Reading a modelled binder interface on H/ACA ribonucleoprotein complex subunit 2

The target is H/ACA ribonucleoprotein complex subunit 2, from Bilateria. The binder covers a surface formed mainly by one target helix and the loops beside it: a greasy patch edged with acidic side chains. The structures and the binding outcomes below are all computed from models of the two proteins together; none was measured.

Target sequence: MGKDKKEKRKSEGEDIDKEKNYEDLAQNVSPIAKPLASRKMAKKLYKIIKKAQKQKQLRKGVKEVQKFVRKGEKGVIVFAGDTSPVDVICHMPLVCEESNIPYCYTPSKEDLGAACGSRRPTCMVMVKPHEDYNDLYQELFNEVKGLPLPL

Starting binder sequence: YLEEFERDFERLVEKAKRADSKIDVIIELAPIYRRILNAIPESEVRIRRELERMFVDGYWYFRRNWAWLQSQ

Here is the predicted structure of the unmutated complex.
């Protein structure tokens, strides 16, 4: 006895709406927020941030991230491109470059905070390597490192 | 407001020619921007936006032209 599955909605409309929401967020970022992750890359970044939070392998916020980068810790750093005023984090890309740490922006401090399990917006995080997500980490490390800068 | 930023930016450009650190120059640009931003009423949206544009342009100027500045 076959059942009519008309109750199932097409997921195509929901995926298109999510893409347009990301594009809207991306349009609201500062022109300083380069390189900016694609939607596909941002999804992977939020996934690894969630995994890293579970393993207690995140550094969060300007002072903590800068402190541990200068101590020689390695990782991948994600900035929120809607951080305001724009000067709050503007030096951190150069700190990353001096320390050879891959970095990029995602568009929303709210989404970055949510990926950390936080109720508060978050302007930056550092994801440290860990065996539980090593394959995803190495993939993202190489993808973020390869993002172009408008130099 | 914007003329004040321009004057302070030009002063920083001259200082950058003798500076040891690109990061330190960027760190000095931030308080120039912030002090002027804080003096502009929030209702002056166009002026505040133009100041932000000038700050971002200055940031990229230092990043793109650091080697040239050091050769002066």
């Amino acid at each position: 006895m076959g059942k009519d599955k008309k109750e199932k909605r097409k997921s195509e409309g929901e995926d298109i709406d999510k893409e347009k929401n990301y594009e809207d967020l991306a349009q609201n970022v500062s022109p300083i927020a380069k390189p900016l992750a694609s939607r596909k890359m941002a999804k992977k970044l939020y996934k690894i941030i969630k995994k890293a939070q579970k393993q207690k392998q995140l550094r969060k916020g300007v002072k903590e991230v800068q402190k541990f980068v200068r101590k020689g810790e390695k990782g991948v750093i994600v900035f929120a491109g809607d951080t305001s005023p724009v000067d709050v984090i503007c030096h951190m890309p150069l700190v990353c470059e001096e320390s050879n740490i891959p970095y990029c922006y995602t568009p929303s401090k709210e989404d970055l905070g949510a990926a950390c399990g936080s109720r508060r917006p978050t302007c930056m995080v550092m994801v440290k390597p860990h065996e539980d997500y090593n394959d995803l980490y190495q993939e993202l490390f190489n993808e973020v490192k390869g993002l172009p800068l408008p130099l | 407001y914007l003329e004040e930023f321009e004057r302070d930016f030009e002063r920083l450009v001259e200082k950058a020619k003798r500076a040891d650190s690109k990061i330190d120059v960027i760190i000095e640009l931030a308080p120039i921007y912030r002090r002027i931003l804080n003096a502009i009423p929030e209702s002056e949206v166009r002026i505040r936006r133009e100041l932000e544009r000038m700050f971002v342009d200055g940031y990229w100027y230092f990043r793109r032209n650091w080697a040239w500045l050091q050769s002066q």

Two binder helices made the contacts. On helix 2, Lys22, Ile23, Ile26 and Ile27 lay along the target's Cys90, His91, Leu94, Val95 and Glu98, while Ala30, Tyr33, Arg34 and Leu37 continued toward Asp87, Val86 and Pro85. On helix 3, Glu52, Phe55, Val56 and Tyr59 covered Pro31, Ile32, Val86, Asp87, Cys90 and Leu94. Trp60, Arg63 and Arg64 reached Lys34, Glu97, Pro150 and Leu151. This starting design was the first current lead.

1. Next to the current lead, the Ala30His + Phe55Leu + Tyr59Ser variant was predicted to bind the target far worse. Ala30 had touched the target's Asp87, Phe55 had covered Val86, Asp87 and Cys90, and Tyr59 had packed against Ile32, Cys90 and Leu94 while its side chain hydrogen-bonded to the backbone of Cys90. The model gave the variant no reliable placement, so its new contacts cannot be read. Losing two aromatic rings may have contributed. The lead stayed.

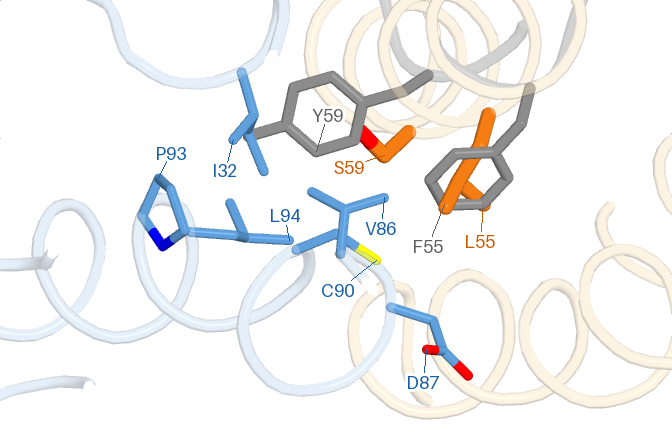
Binder changes Phe55Leu and Tyr59Ser, with old side chains in gray, new ones in orange, and the target's Ile32, Val86, Asp87, Cys90, Pro93 and Leu94 in blue. Throughout, dashed lines are the polar contacts of just the one model drawn; the description keeps to bonds found in a majority of the models.

2. The Ile23Ser + Leu37Val + Tyr59Trp variant was predicted to engage the target much less strongly than the current lead did. Trp59 kept Tyr59's contacts and added Pro93. Ser23 still touched Leu94 and Val95, and hydrogen-bonded to Glu98 through both its side chain and its backbone. Val37, however, lost Leu37's contact with Pro85, and Tyr33, Arg34 and Glu52 each lost a neighbor there too. The smaller side chains at 23 and 37 probably covered less greasy surface. The lead stayed.

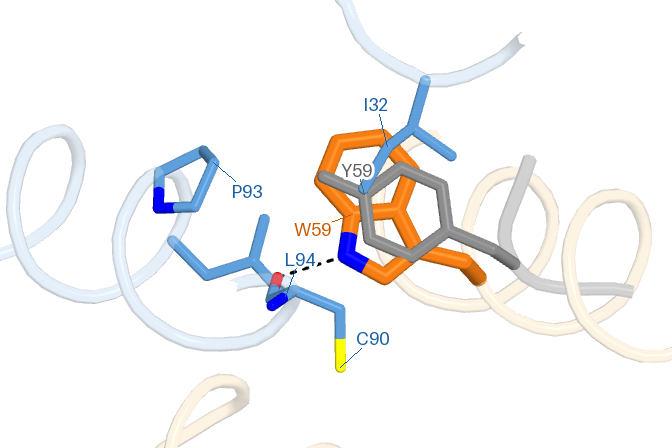
Binder change Tyr59Trp beside the target's Ile32, Cys90, Pro93 and Leu94.

3. If Ile23Val + Ile26Asn + Arg34Trp went ahead, the current lead would remain by far the better binder, according to the prediction. Val23 kept all of Ile23's contacts. Asn26 gave up packing on Cys90 and His91 for a hydrogen bond to the backbone of His91 and a contact with Leu94. Trp34 still lay on Pro85 and Asp87 but could not form Arg34's salt bridge with Asp87. A polar group at 26 and a lost charge at 34 are both plausible causes, and the trial does not separate them. The lead stayed.

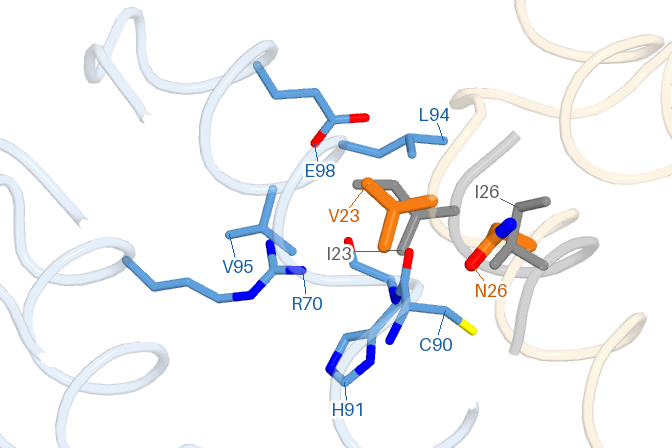
Binder changes Ile23Val and Ile26Asn near the target's Arg70, Cys90, His91, Leu94, Val95 and Glu98.

4. Ile26Val + Glu52Asp + Arg64Leu, when placed in the current lead, shifted predicted binding strongly in the unfavorable direction. Val26 swapped His91 for Leu94 and kept Cys90. Asp52 no longer reached Val86, and Leu64 held Leu151 but lost Arg64's hydrogen bond to the backbone of Pro150. Leucine cannot make that polar contact, which may be part of the reason. The lead stayed.

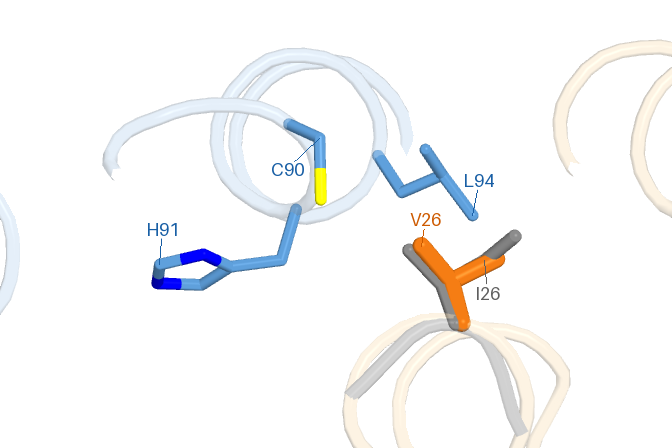
Binder change Ile26Val next to the target's Cys90, His91 and Leu94.

5. Next to the current lead, the Lys22Phe + Ile23Leu + Arg34Lys variant was predicted to bind the target worse, though not drastically so. Phe22 touched Leu94 just as Lys22 had, and Leu23 lost only Glu98. Lys34 kept the positive charge yet made only faint contact with Asp87, without a salt bridge and without Pro85. Tyr59, itself unchanged, lost its hydrogen bond to Cys90. The weakened link to acidic Asp87 is a likely contributor. The lead stayed.

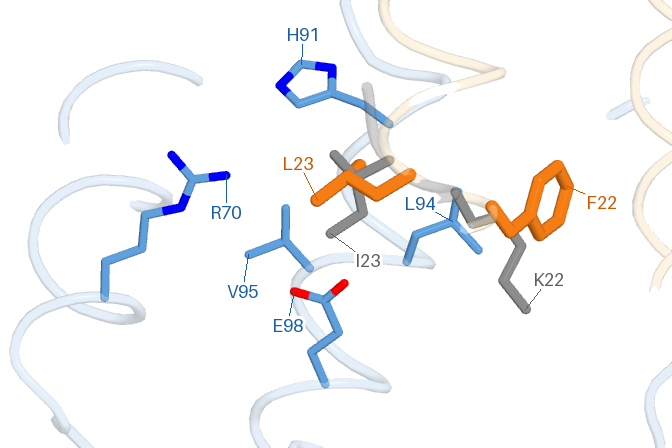
Binder changes Lys22Phe and Ile23Leu around the target's Arg70, His91, Leu94, Val95 and Glu98.

6. The Tyr33Trp + Arg64Phe variant was predicted to engage the target far less strongly than the current lead did. Trp33 kept Asp87 but traded Val86 for Pro85. Phe64 packed on Pro150 and Leu151 without Arg64's hydrogen bond. Elsewhere, Ile26 lost Cys90 and His91, and Leu37 lost Pro85. The larger ring at 33 may have disturbed its neighbors, although the contacts cannot prove it. The lead stayed.

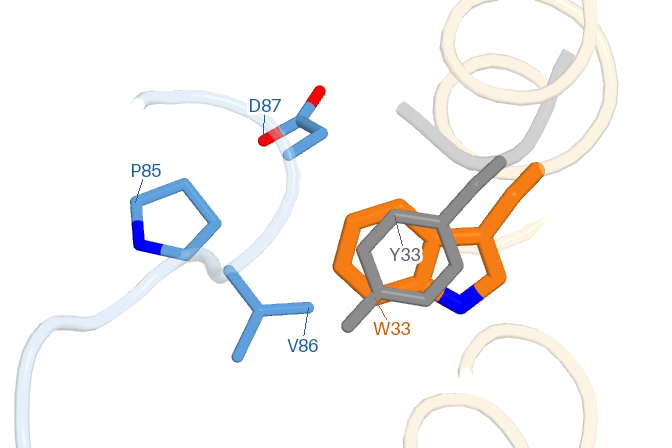
Binder change Tyr33Trp beside the target's Pro85, Val86 and Asp87.

7. If Glu28Asp + Arg48Glu + Val56Ile went ahead, the current lead would be matched as a binder, by prediction, and not surpassed. Positions 28 and 48 had no steady target contact before or after. Ile56 stayed on Pro31 and exchanged Ile32 for Val86, one greasy neighbor for another, which fits an even result. With no gain, the lead stayed.

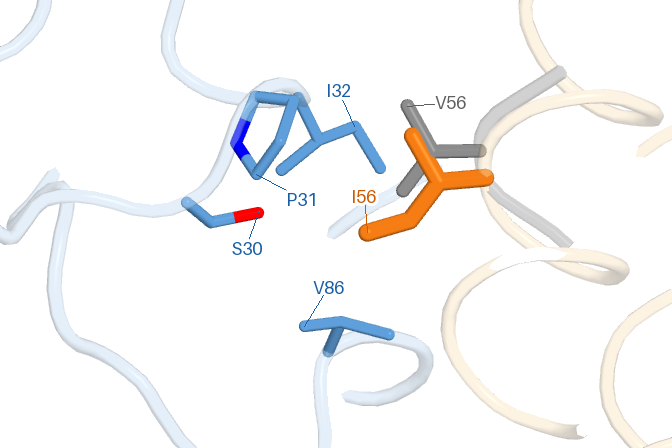
Binder change Val56Ile near the target's Ser30, Pro31, Ile32 and Val86.

8. Lys22Phe + Ala30Leu + Tyr59Ile, when placed in the current lead, shifted predicted binding strongly in the unfavorable direction. Lys22 had touched Leu94, Ala30 had sat against Asp87, and Tyr59 had joined packing to a hydrogen bond with Cys90. The model found no dependable position for the variant, so the replacements' contacts are unknown. Isoleucine cannot supply tyrosine's side-chain hydrogen bond, a possible factor. The lead stayed.

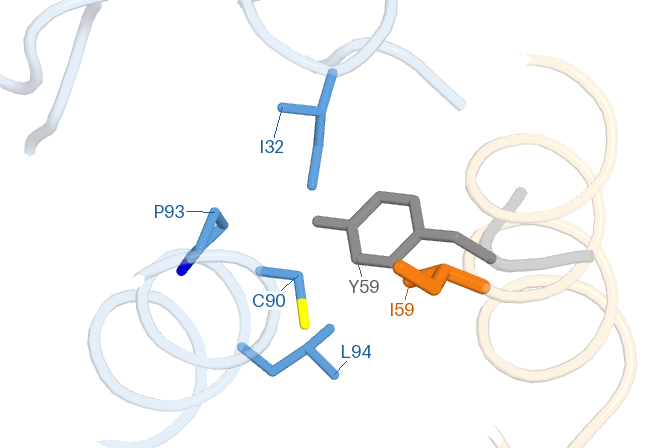
Binder change Tyr59Ile with the target's Ile32, Cys90, Pro93 and Leu94.

9. Next to the current lead, the Tyr33Lys + Glu52Ser variant was predicted to bind the target far worse. Lys33 formed a salt bridge with Asp87 but lost Val86, and Ser52 made no steady contact where Glu52 had touched Val86. Phe55 also let go of Val86, and Leu37 of Pro85. The added charge pairing apparently did not repay the loss of an aromatic ring on this greasy edge. The lead stayed.

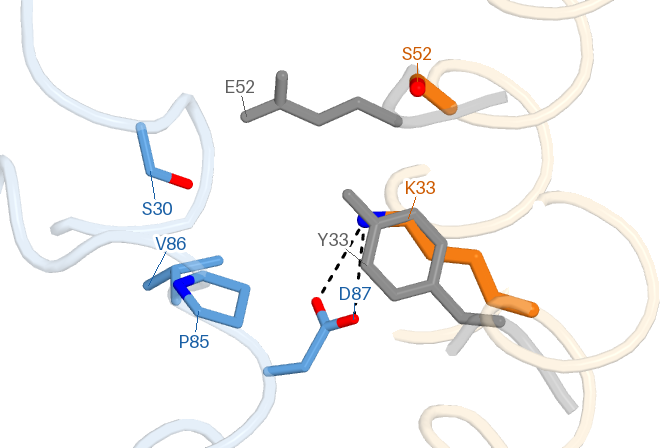
Binder changes Tyr33Lys and Glu52Ser near the target's Ser30, Pro85, Val86 and Asp87.

10. The Glu52Ile + Tyr59Met + Trp60Tyr variant was predicted to engage the target far less strongly than the current lead did. Trp60 had spanned Ile32, Lys34, Pro150 and Leu151, next to Tyr59 on Ile32 and Cys90. The model could not settle on a placement, so no new contacts can be described. The reduced aromatic surface at 59 and 60 may have mattered. The lead stayed.

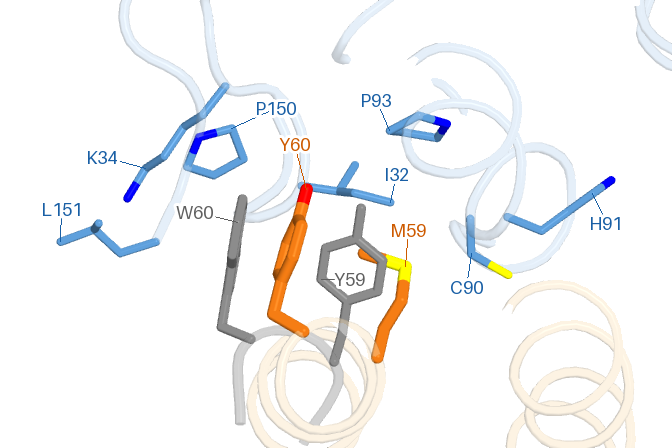
Binder changes Trp60Tyr and Tyr59Met around the target's Ile32, Lys34, Cys90, His91, Pro93, Pro150 and Leu151.

11. If Ala30Ser + Leu69Trp + Gln70Lys went ahead, the current lead would be outperformed, according to the prediction. Ser30 kept the contact with Asp87 and added a hydrogen bond to it; a small polar side chain suits an acidic neighbor. Positions 69 and 70 had no steady target contact before or after. Some packing by Ile26, Leu37 and Phe55 was lost, so the contacts explain the gain only in part. All three changes were carried forward in a new lead.

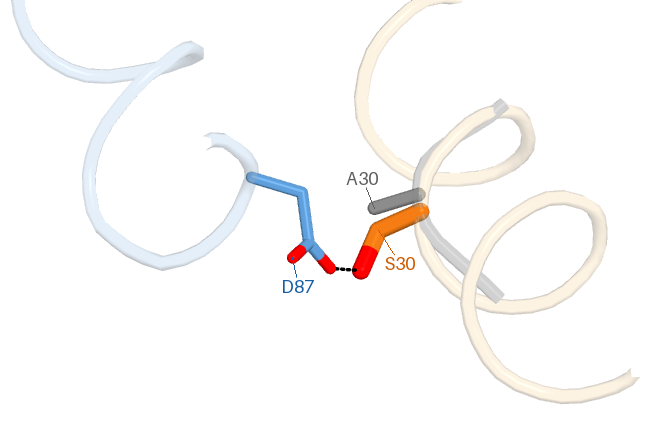
Binder change Ala30Ser beside the target's Asp87.

12. Glu52Asp + Val56Ala, when placed in the current lead, shifted predicted binding favorably. Asp52 only grazed Val86, and Ala56 kept Pro31 but released Ile32. Phe55 then gained Ile32 and Cys90, and Leu37 recovered Pro85. Perhaps the smaller side chains made room for these larger neighbors. Both changes joined the lead.

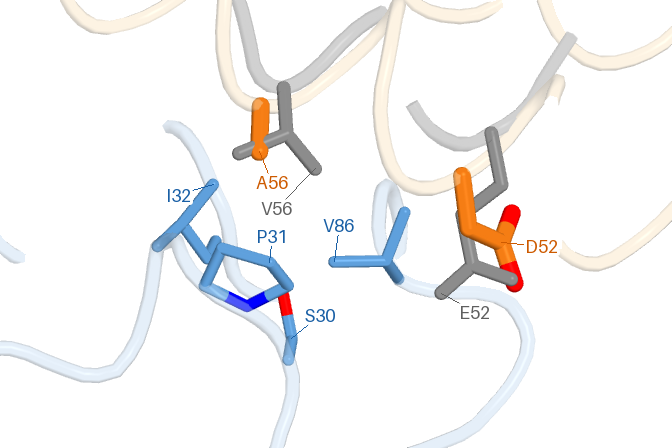
Binder changes Val56Ala and Glu52Asp near the target's Ser30, Pro31, Ile32 and Val86.

13. Next to the current lead, the Lys22Tyr + Ile23Gln + Arg64Ile variant was predicted to bind the target far worse. Tyr22 still touched Leu94. Gln23 hydrogen-bonded to Glu98 but lost Val95, and Ile64 only brushed Pro150 and Leu151, without Arg64's hydrogen bond. Ile26 and Ile27 both lost His91. Polar glutamine probably suits the greasy ground at 23 less well than isoleucine. The lead stayed.

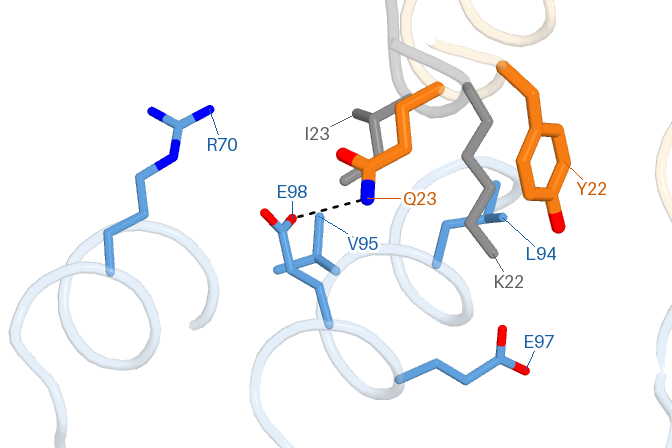
Binder changes Ile23Gln and Lys22Tyr around the target's Arg70, Leu94, Val95, Glu97 and Glu98.

14. The Ile27Gly + Arg34Thr + Tyr59Ser variant was predicted to engage the target far less strongly than the current lead did. Ile27 had packed on His91, Arg34 had paired with Asp87 and lain on Pro85, and Tyr59 had held Ile32 and Cys90. The variant had no trustworthy modelled placement. Three contacting side chains shrank at once, a plausible but undivided cause. The lead stayed.

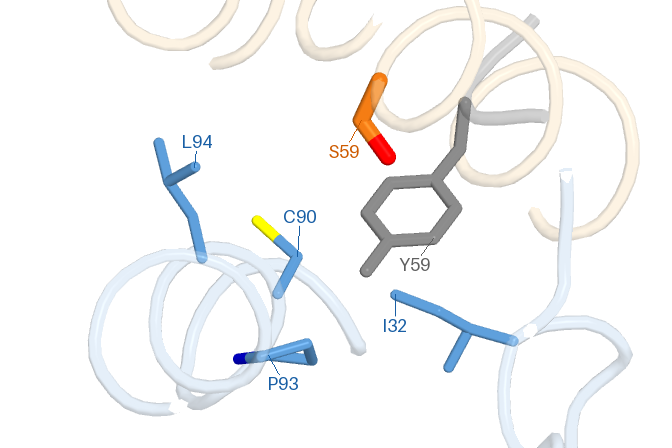
Binder change Tyr59Ser with the target's Ile32, Cys90, Pro93 and Leu94.

15. If Asp52Glu + Lys70Gln went ahead, reversing two earlier changes, the current lead would remain the better binder, by prediction. Glu52 lightly touched the target's Ser30, Pro31 and Val86, and position 70 still made no steady contact. Ile26 gained Cys90, but Leu37 lost Pro85. These small exchanges do not clearly explain the result. The lead stayed.

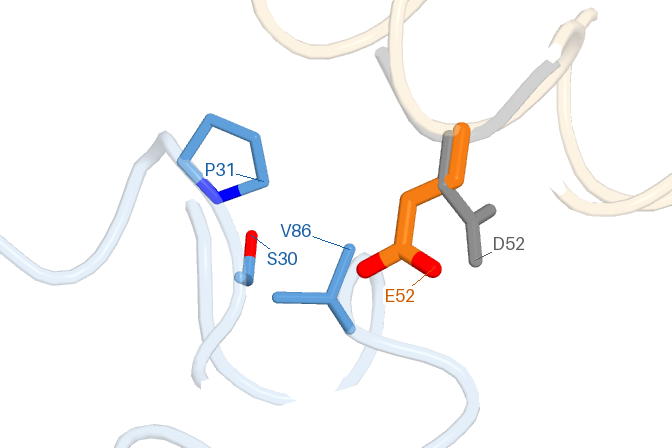
Binder change Asp52Glu beside the target's Ser30, Pro31 and Val86.

16. Lys22His + Phe55Gly + Arg63Lys, when placed in the current lead, shifted predicted binding strongly in the unfavorable direction. Gly55 merely skimmed Val86, where Phe55 had covered Ile32, Val86, Asp87 and Cys90. His22 swapped Leu94 for a faint touch on Glu98, while Lys63 kept the salt bridge with Glu97. The whole binder moved in the model, and Ser30 lost Asp87. Removing the ring at 55 is a likely contributor. The lead stayed.

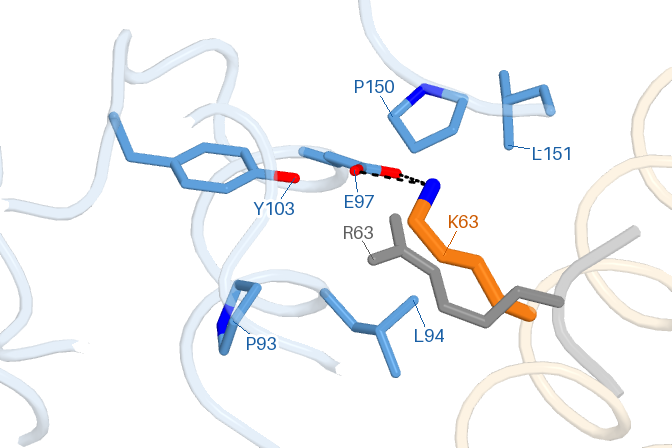
Binder change Arg63Lys near the target's Pro93, Leu94, Glu97, Tyr103, Pro150 and Leu151.

17. Next to the current lead, the Lys22Glu + Val45Ser + Phe62Leu variant was predicted to bind the target better. Glu22 kept the contact with Leu94, position 45 touched nothing steadily, and Leu62 lost only Phe62's faint contact with Leu94. Ile26 gained Cys90 and Arg63 gained Leu151. Why these changes helped is not evident from the contacts, especially with acidic Glu97 and Glu98 nearby. All three were carried forward.

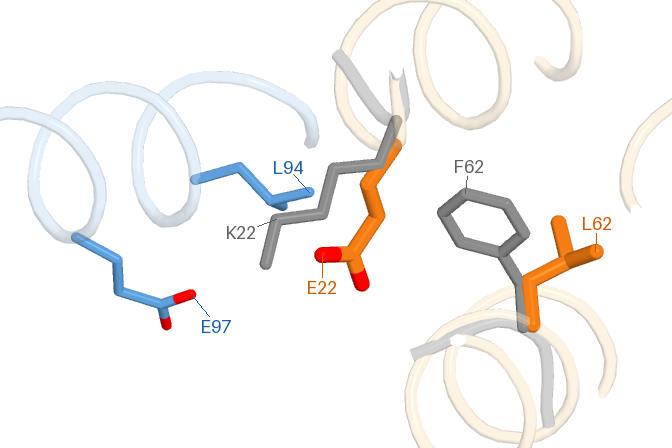
Binder changes Lys22Glu and Phe62Leu beside the target's Leu94 and Glu97.

18. The Arg34Met + Leu37Pro + Ala56Ile variant was predicted to engage the target far less strongly than the current lead did. Met34 barely met Asp87 and lost both the salt bridge and Pro85. Pro37 made no steady contact, while Ile56 kept Pro31 and added Ile32. Uncharged methionine cannot pair with Asp87, and proline tends to disrupt a helix; either could have contributed. The lead stayed.

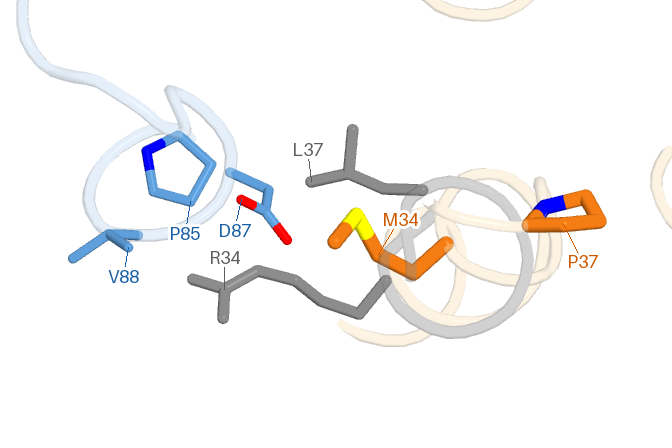
Binder changes Arg34Met and Leu37Pro near the target's Pro85, Asp87 and Val88.

19. If Ser30Lys + Phe55Glu went ahead, the current lead would remain by far the better binder, according to the prediction. Lys30 was well occupied, with side-chain hydrogen bonds to His91 and the backbone of Asp87 and packing on Asp87, Cys90 and His91. Glu55, however, kept only Val86, and Tyr33 lost Val86 and Asp87. A charged group in place of an aromatic ring probably suited this greasy patch poorly. The lead stayed.

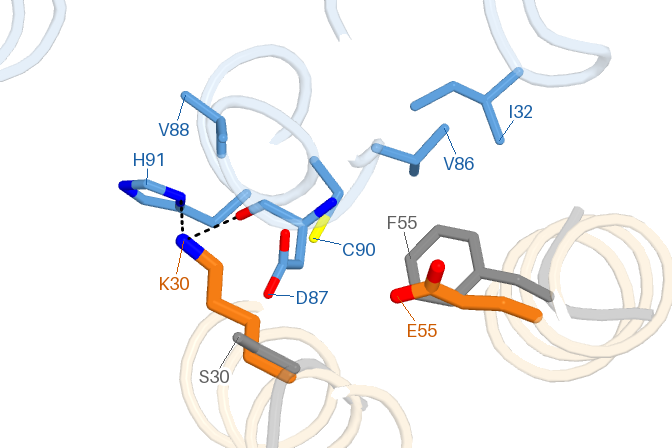
Binder changes Phe55Glu and Ser30Lys around the target's Ile32, Val86, Asp87, Val88, Cys90 and His91.

The overall best was therefore the variant from trial 17, predicted to bind far better than the starting design. It carried Lys22Glu + Ala30Ser + Val45Ser + Glu52Asp + Val56Ala + Phe62Leu + Leu69Trp + Gln70Lys.

Final binder sequence: YLEEFERDFERLVEKAKRADSEIDVIIELSPIYRRILNAIPESESRIRRELDRMFADGYWYLRRNWAWWKSQ

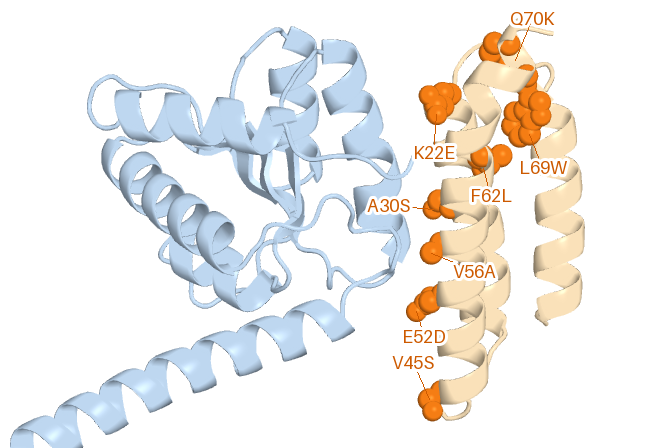
The whole final complex, with the target in pale blue, the binder in pale orange, and the side chains that differ from the start as orange spheres.

What this target wants from a binder, as far as the predictions go, is a greasy, partly aromatic face with a few well-placed polar groups. They favor Tyr59 on Ile32 and Cys90, and Phe55 across Ile32, Val86, Asp87 and Cys90; every replacement tried at either position came in a losing combination. They also favor keeping Trp60 by Pro150 and Leu151, Tyr33 by Val86, and isoleucine at 23, 26 and 27.

Among the polar contacts, the predictions favor Arg34 paired with Asp87, Arg64 bonded to the backbone of Pro150, and Arg63 paired with Glu97. Position 30 appears to want something small, with serine the most promising; position 56 accepted alanine and, in one even trial, isoleucine. Position 22 tolerated glutamate, for reasons still unclear.

The changes to avoid are polar or charged groups in the greasy center, loss of the aromatic rings, and loss of arginine at 34 or 64. Since nearly all changes were tested in groups, these are leanings for each position, not separate proofs.